How does a binder grip a surface that offers few charges? This site on a nuclear transport factor 2 family protein from Paludibacterium sp. is largely nonpolar and aromatic, with glycines, short polar stretches and exposed backbone mixed in. A partner must cover the greasy parts without stranding polar groups away from water. Ours is a nanobody, with binding loops CDR1, CDR2 and CDR3. All structures and outcomes here are computed rather than measured.

Target sequence: MARQINGAVKVARAYFEAMANKDVAGVLALAAEQVTCDSPAGSLSGVQAYRGFHEGFARMLEKLTLQALFGDEERAVIVYRADTLPVKGGYVTEHLTVRAGKIVADQFIYDAAPYAAYLAALPQR

Starting nanobody: EVQLVESGGGVVQPGGSLRLSCVASRIIVRLYYMAWYRQTPGNQRDWLATINPFGWTSYADSVKGRFTVSRDNAKNTVYLQMNSLRPEDTALYYCRDESRGYWGQGTLVTVSS

Numbering runs sequentially along each chain, not by an antibody scheme. Mutations are always in the binder, and each mutant is made from and compared with the current lead, initially the starting nanobody.

Would P53->A be expected to raise or lower binding? Prediction: lower it, most likely. This CDR2 proline rests against target L119, and with alanine the model finds no reliable placement for the nanobody. Proline's rigid ring may help shape the loop.

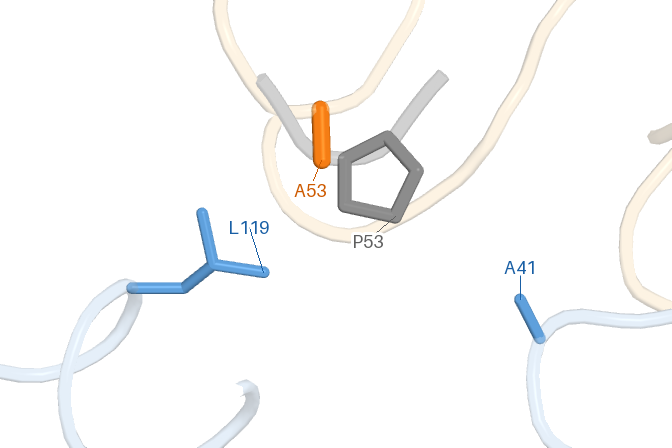
P53->A near target A41 and L119, with the old side chain gray, the new one orange and target residues blue. Only one of the repeated predictions is pictured each time, with dashes for its possible hydrogen bonds; the text follows the consensus of the predictions, so the two can differ.

Is S99->R a stronger binder, a weaker binder, or no change? Prediction: no real change. In CDR3, serine only grazes target A41, G42 and S43. Arginine hydrogen-bonds to the backbone of target P40, but binder W56 leaves target M60, perhaps cancelling the gain. The current lead stays.

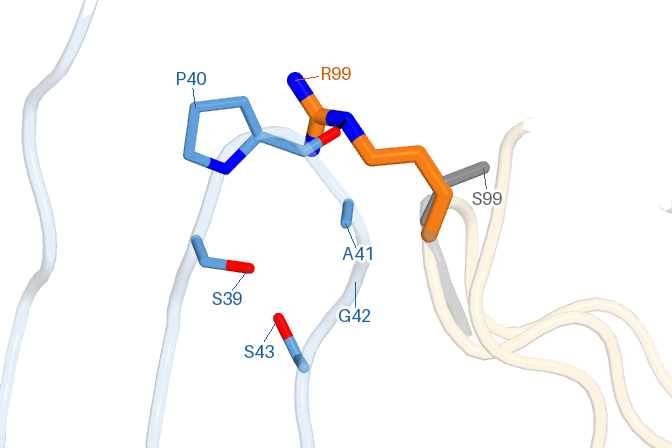
S99->R beside target residues S39 to S43.

Does Y32->T hurt binding? Prediction: no, it helps. The CDR1 tyrosine lies against target A41, whereas threonine makes no lasting contact. Binder N73, R96 and S99 gain hydrogen bonds to the backbone of target R125, S43 and A41, respectively, while binder Y33 loses its backbone bond to A41 and its packing on target L44 and F53. The benefit seems to come from this rearrangement. This mutant becomes the current lead.

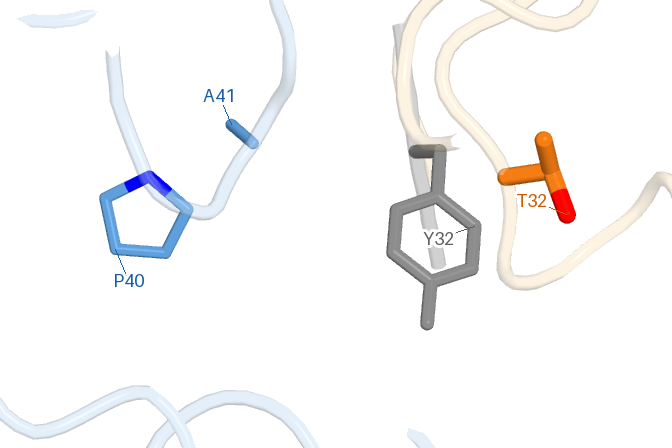
Y32->T beside target P40 and A41.

If P53->A were made on this new lead, would binding suffer? Prediction: yes, severely. Alanine still touches target L119, but contacts shift elsewhere: binder S58 bonds to target E55, and binder D61 lets go of target Q48. Both alanine results suggest that proline matters for loop shape.

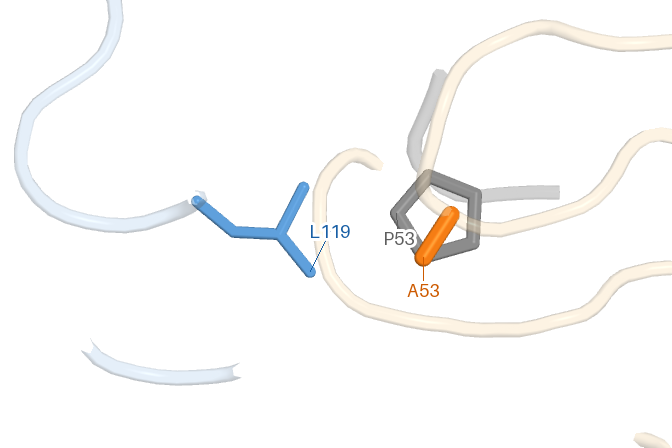
P53->A beside target L119.

Does Y33->W/F54->L make the association less stable? Prediction: yes, it becomes less stable. In CDR1, tryptophan keeps target A41 and adds target F53. In CDR2, leucine keeps target M60, Y118 and L119 but misses P86. Binder D61 and N73 also lose hydrogen bonds. This mutant alone cannot tell us which mutation is responsible.

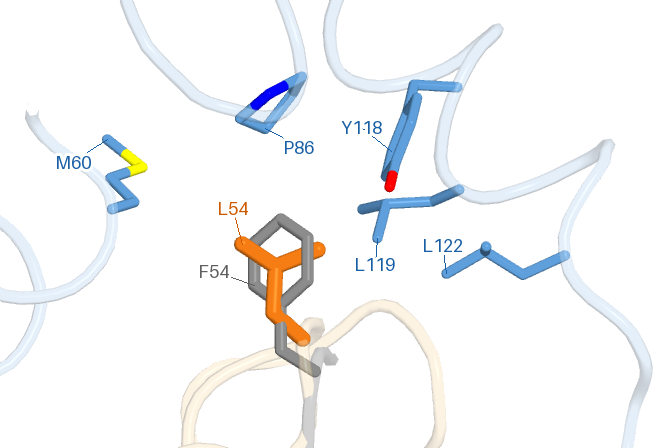
F54->L among target M60, P86, Y118, L119 and L122.

Should S99->V raise or lower binding? Prediction: lower it, most likely. In the current lead, serine hydrogen-bonds to the backbone of target A41. Valine only leans on that residue and has no hydroxyl, so the lost bond is a plausible cause.

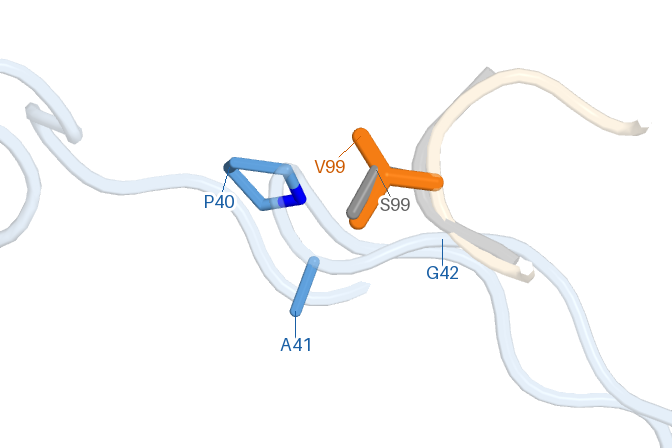
S99->V beside target P40, A41 and G42.

Which bin suits N52->F/S58->A: stronger, weaker or unchanged? Prediction: a much stronger binder. Both positions are in CDR2. Asparagine has no consistent partner, but phenylalanine settles against target L44, G52 and F53, plausibly burying a nonpolar patch. Alanine merely brushes target Q48, A49 and G52, where serine packed on G52. Binder Y33 also gains a hydrogen bond to target S39. Credit belongs to the pair for now, and both mutations join T32 in the current lead.

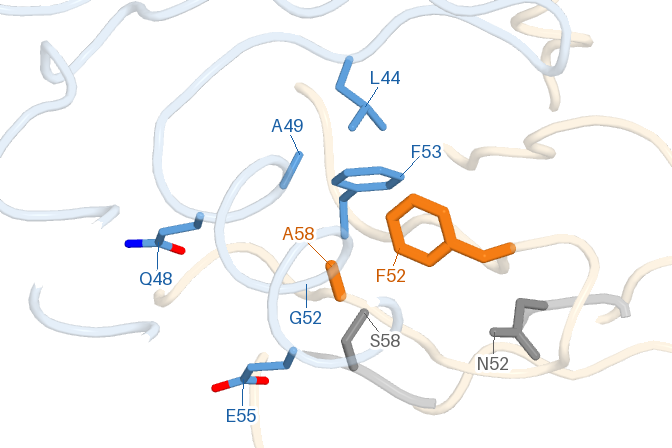
N52->F/S58->A near target L44, Q48, A49, G52, F53 and E55.

Does R30->K/Y33->R hurt binding? Prediction: yes, badly, and no dependable complex emerges. In the lead's CDR1, R30 packs on target L119 and bonds to its backbone, while Y33 covers target A41 to L44 and bonds to S39 and A41. Lysine has fewer ways to donate hydrogen bonds, and arginine brings charge to an uncharged patch. Either could be costly.

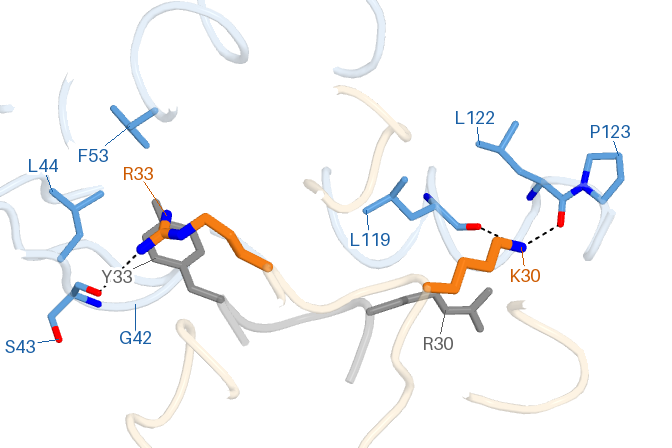
R30->K/Y33->R near target G42 to L44, F53, L119, L122 and P123.

Would binding suffer with R30->M/W56->K? Prediction: yes, greatly; the model cannot place this mutant with confidence. Methionine cannot supply arginine's hydrogen bond to target L119. Lysine replaces a flat CDR2 ring, which lay on target G56 and M60, with a flexible charged chain. Their separate costs are unknown.

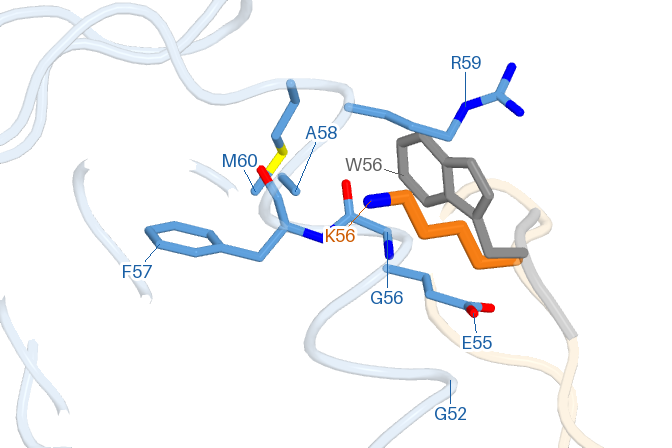
W56->K laid onto the earlier design's pose, near target G52 and E55 to M60.

Does Y33->W alone destabilize the complex? Prediction: yes, it does. Tryptophan keeps the backbone bond to target A41, covers the same stretch and even reaches target F53, but the hydrogen bond to target S39 disappears. Extra bulk apparently cannot make up for tyrosine's hydroxyl and fit.

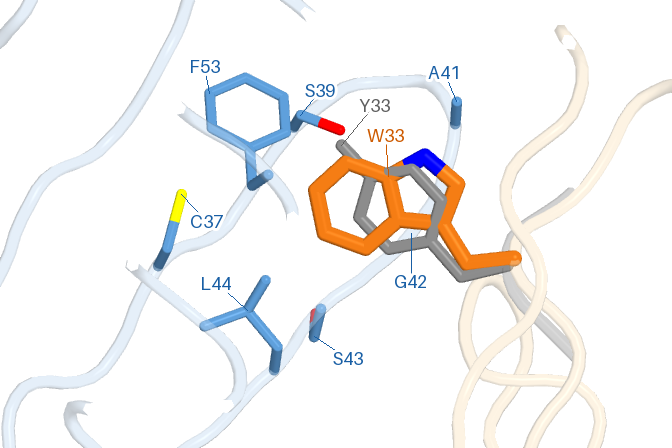
Y33->W among target C37, S39, A41 to L44 and F53.

Would you expect L31->I/F54->W to raise or lower binding? Prediction: lower it, and by a lot. In CDR1, isoleucine keeps target L119 but loses A116. Phenylalanine nestled among target M60, P86, Y115, Y118 and L119, whereas tryptophan touches only G56 and L119, as though too large for that pocket. Binder Y33 also loses its hydrogen bonds, so the damage may be shared.

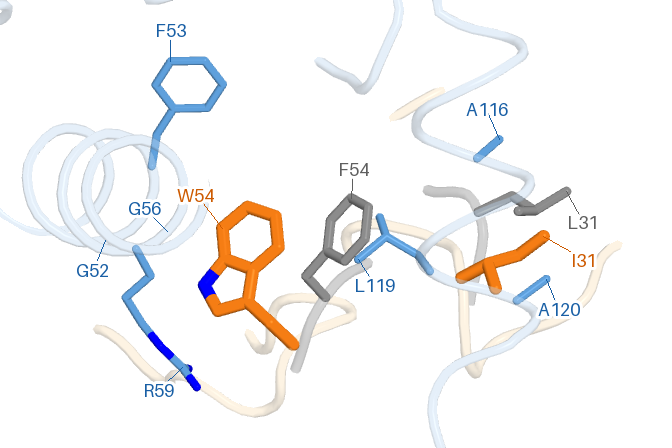
L31->I/F54->W near target G52, F53, G56, R59, A116, L119 and A120.

How would you sort F54->H/S99->L: stronger, weaker or no change? Prediction: far weaker, with no trustworthy binding arrangement. Histidine offers a polar ring to phenylalanine's greasy pocket, and leucine adds bulk where serine just skimmed target A41 and G42. Both are plausible liabilities.

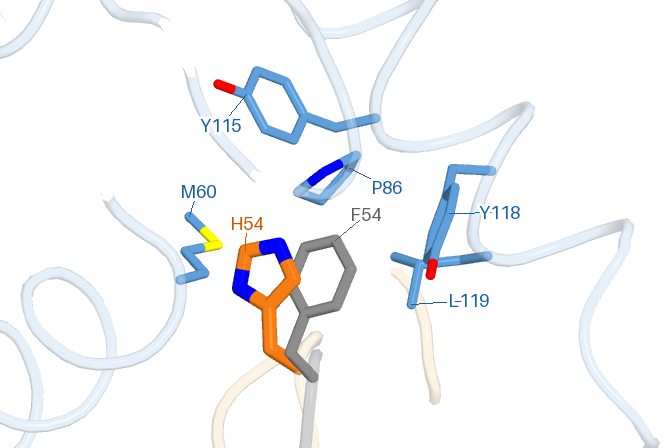
F54->H laid onto the earlier design's pose, among target M60, P86, Y115, Y118 and L119.

Does F54->L by itself hurt binding? Prediction: no, binding is essentially unchanged. Leucine holds target Y118 and L119 while giving up M60, P86 and Y115, and binder P53 regains contact with L119. A smaller nonpolar side chain seems sufficient, which points toward Y33->W in the earlier pairing, though that was on a different lead. The current lead keeps F54.

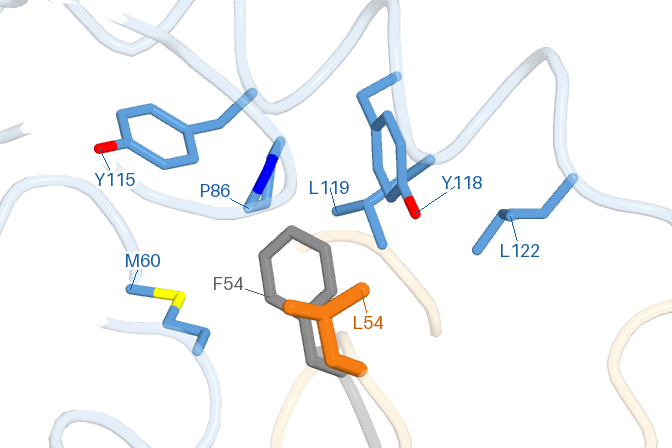
F54->L among target M60, P86, Y115, Y118, L119 and L122.

If T32->Y were made, would binding suffer? Prediction: no, it would improve. Threonine hardly reaches target A41, while the restored tyrosine packs against it, although binder D61 loses its hold on target Q48. The opposite swap was favored before positions 52 and 58 changed, so the preference here appears to depend on the rest of the interface. This mutant is now the current lead.

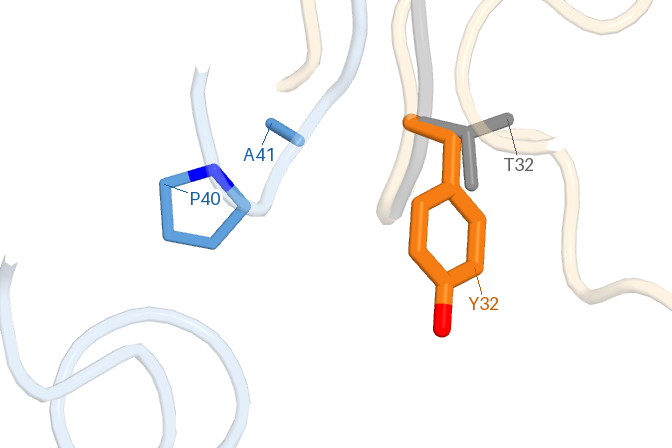
T32->Y beside target P40 and A41.

Does F52->L make the association less stable? Prediction: no, stability is about the same. Leucine keeps target F53 but loses L44 and G52. Binder W56, A58 and D61 pick up packing on target F53, A49 and Q48, respectively, which may compensate. The current lead retains phenylalanine.

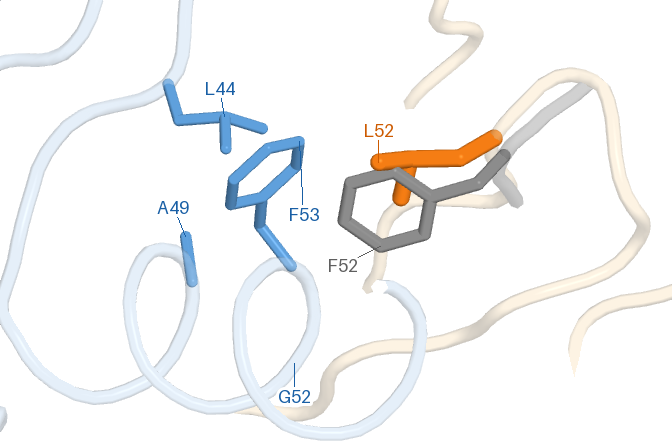
F52->L near target L44, A49, G52 and F53.

Is Y32->F/Y33->T likely to raise or lower binding? Prediction: lower it sharply. Phenylalanine touches target A41 much as tyrosine did. Threonine still hydrogen-bonds to the A41 backbone, but loses the bond to target S39 and the packing from A41 to L44. That makes position 33 the likelier culprit, though neither mutation is tested alone.

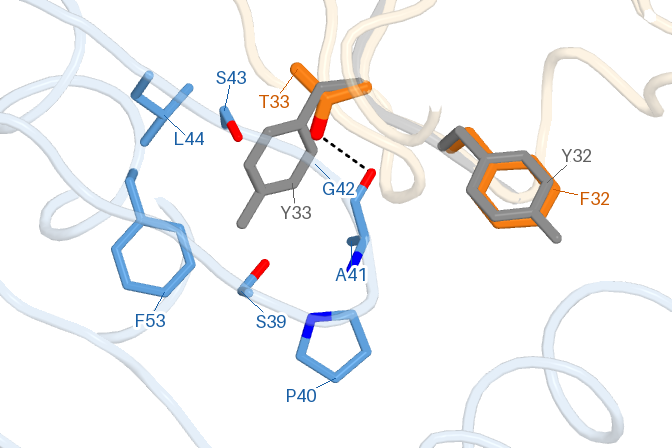
Y32->F/Y33->T near target S39 to L44 and F53.

Is R30->Q/F52->R stronger, weaker or unchanged? Prediction: much weaker, and the model settles on no convincing complex. Glutamine may be too short to reproduce R30's bonds to the backbone of target L119 and P123. Arginine at 52 would press a charge against target L44 and F53. We cannot separate the two effects.

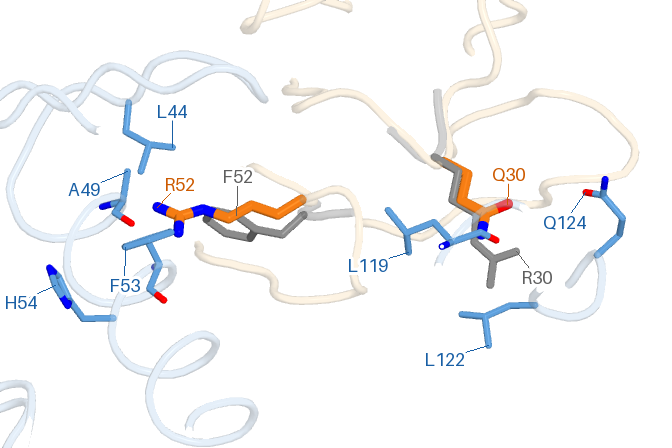
R30->Q/F52->R laid onto the earlier design's pose, near target L44, A49, F53, H54, L119, L122 and Q124.

Does F52->N hurt binding? Prediction: yes, heavily. Asparagine keeps none of phenylalanine's steady contacts with target L44, G52 and F53, and binder Y33 loses its bond to target S39. Because A58 is still present, this reversal suggests that phenylalanine drove the earlier gain from N52->F/S58->A.

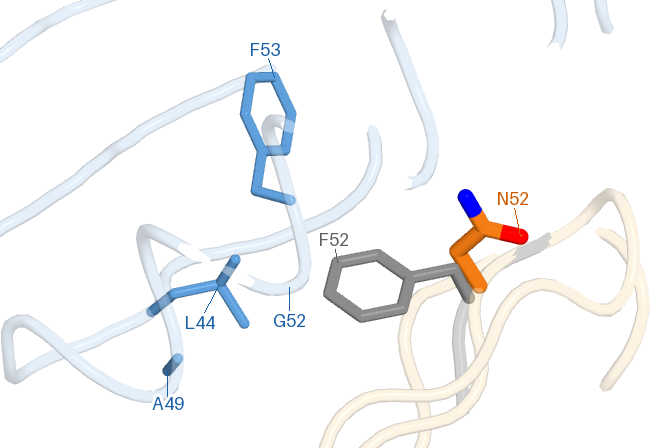
F52->N near target L44, A49, G52 and F53.

The best design overall is the lead obtained with T32->Y. It differs from the start only by N52->F/S58->A, has a confidently modelled interface, and is predicted to bind far better.

Final nanobody: EVQLVESGGGVVQPGGSLRLSCVASRIIVRLYYMAWYRQTPGNQRDWLATIFPFGWTAYADSVKGRFTVSRDNAKNTVYLQMNSLRPEDTALYYCRDESRGYWGQGTLVTVSS

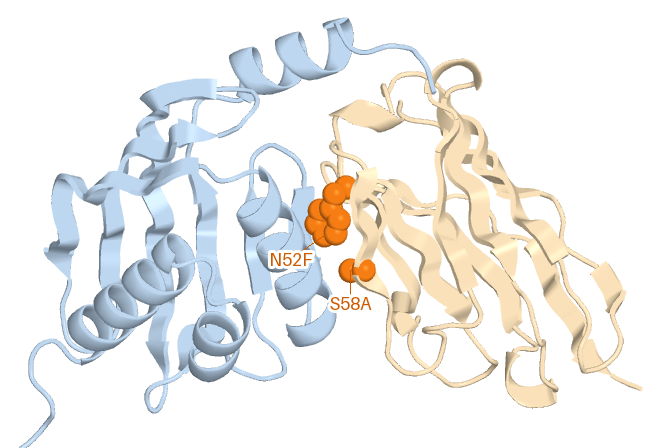
The whole final complex, with the target pale blue, the binder pale orange and side chains that differ from the start as orange spheres.

So what does this target want? The predictions favor nonpolar side chains at binder position 52, against target F53, and at 54, against target Y118 and L119. Phenylalanine or leucine serves at either, each tested separately. They favor tyrosine at binder 33, combining packing along target A41 to L44 with a hydrogen bond to S39, and proline at binder 53. Once F52 and A58 are present, tyrosine is preferred to threonine at 32.

Binder R30, L31 and W56 also look worth keeping, for their contacts with target L119, A116 and M60, respectively, although they were changed only in pairs. The predictions argue against asparagine at 52, alanine at 53, tryptophan at 33, and valine at 99 where serine bonds to the target's backbone. More tentatively, they advise against charged or polar replacements for the rings at 33, 52, 54 and 56, and against enlarging the ring at 54.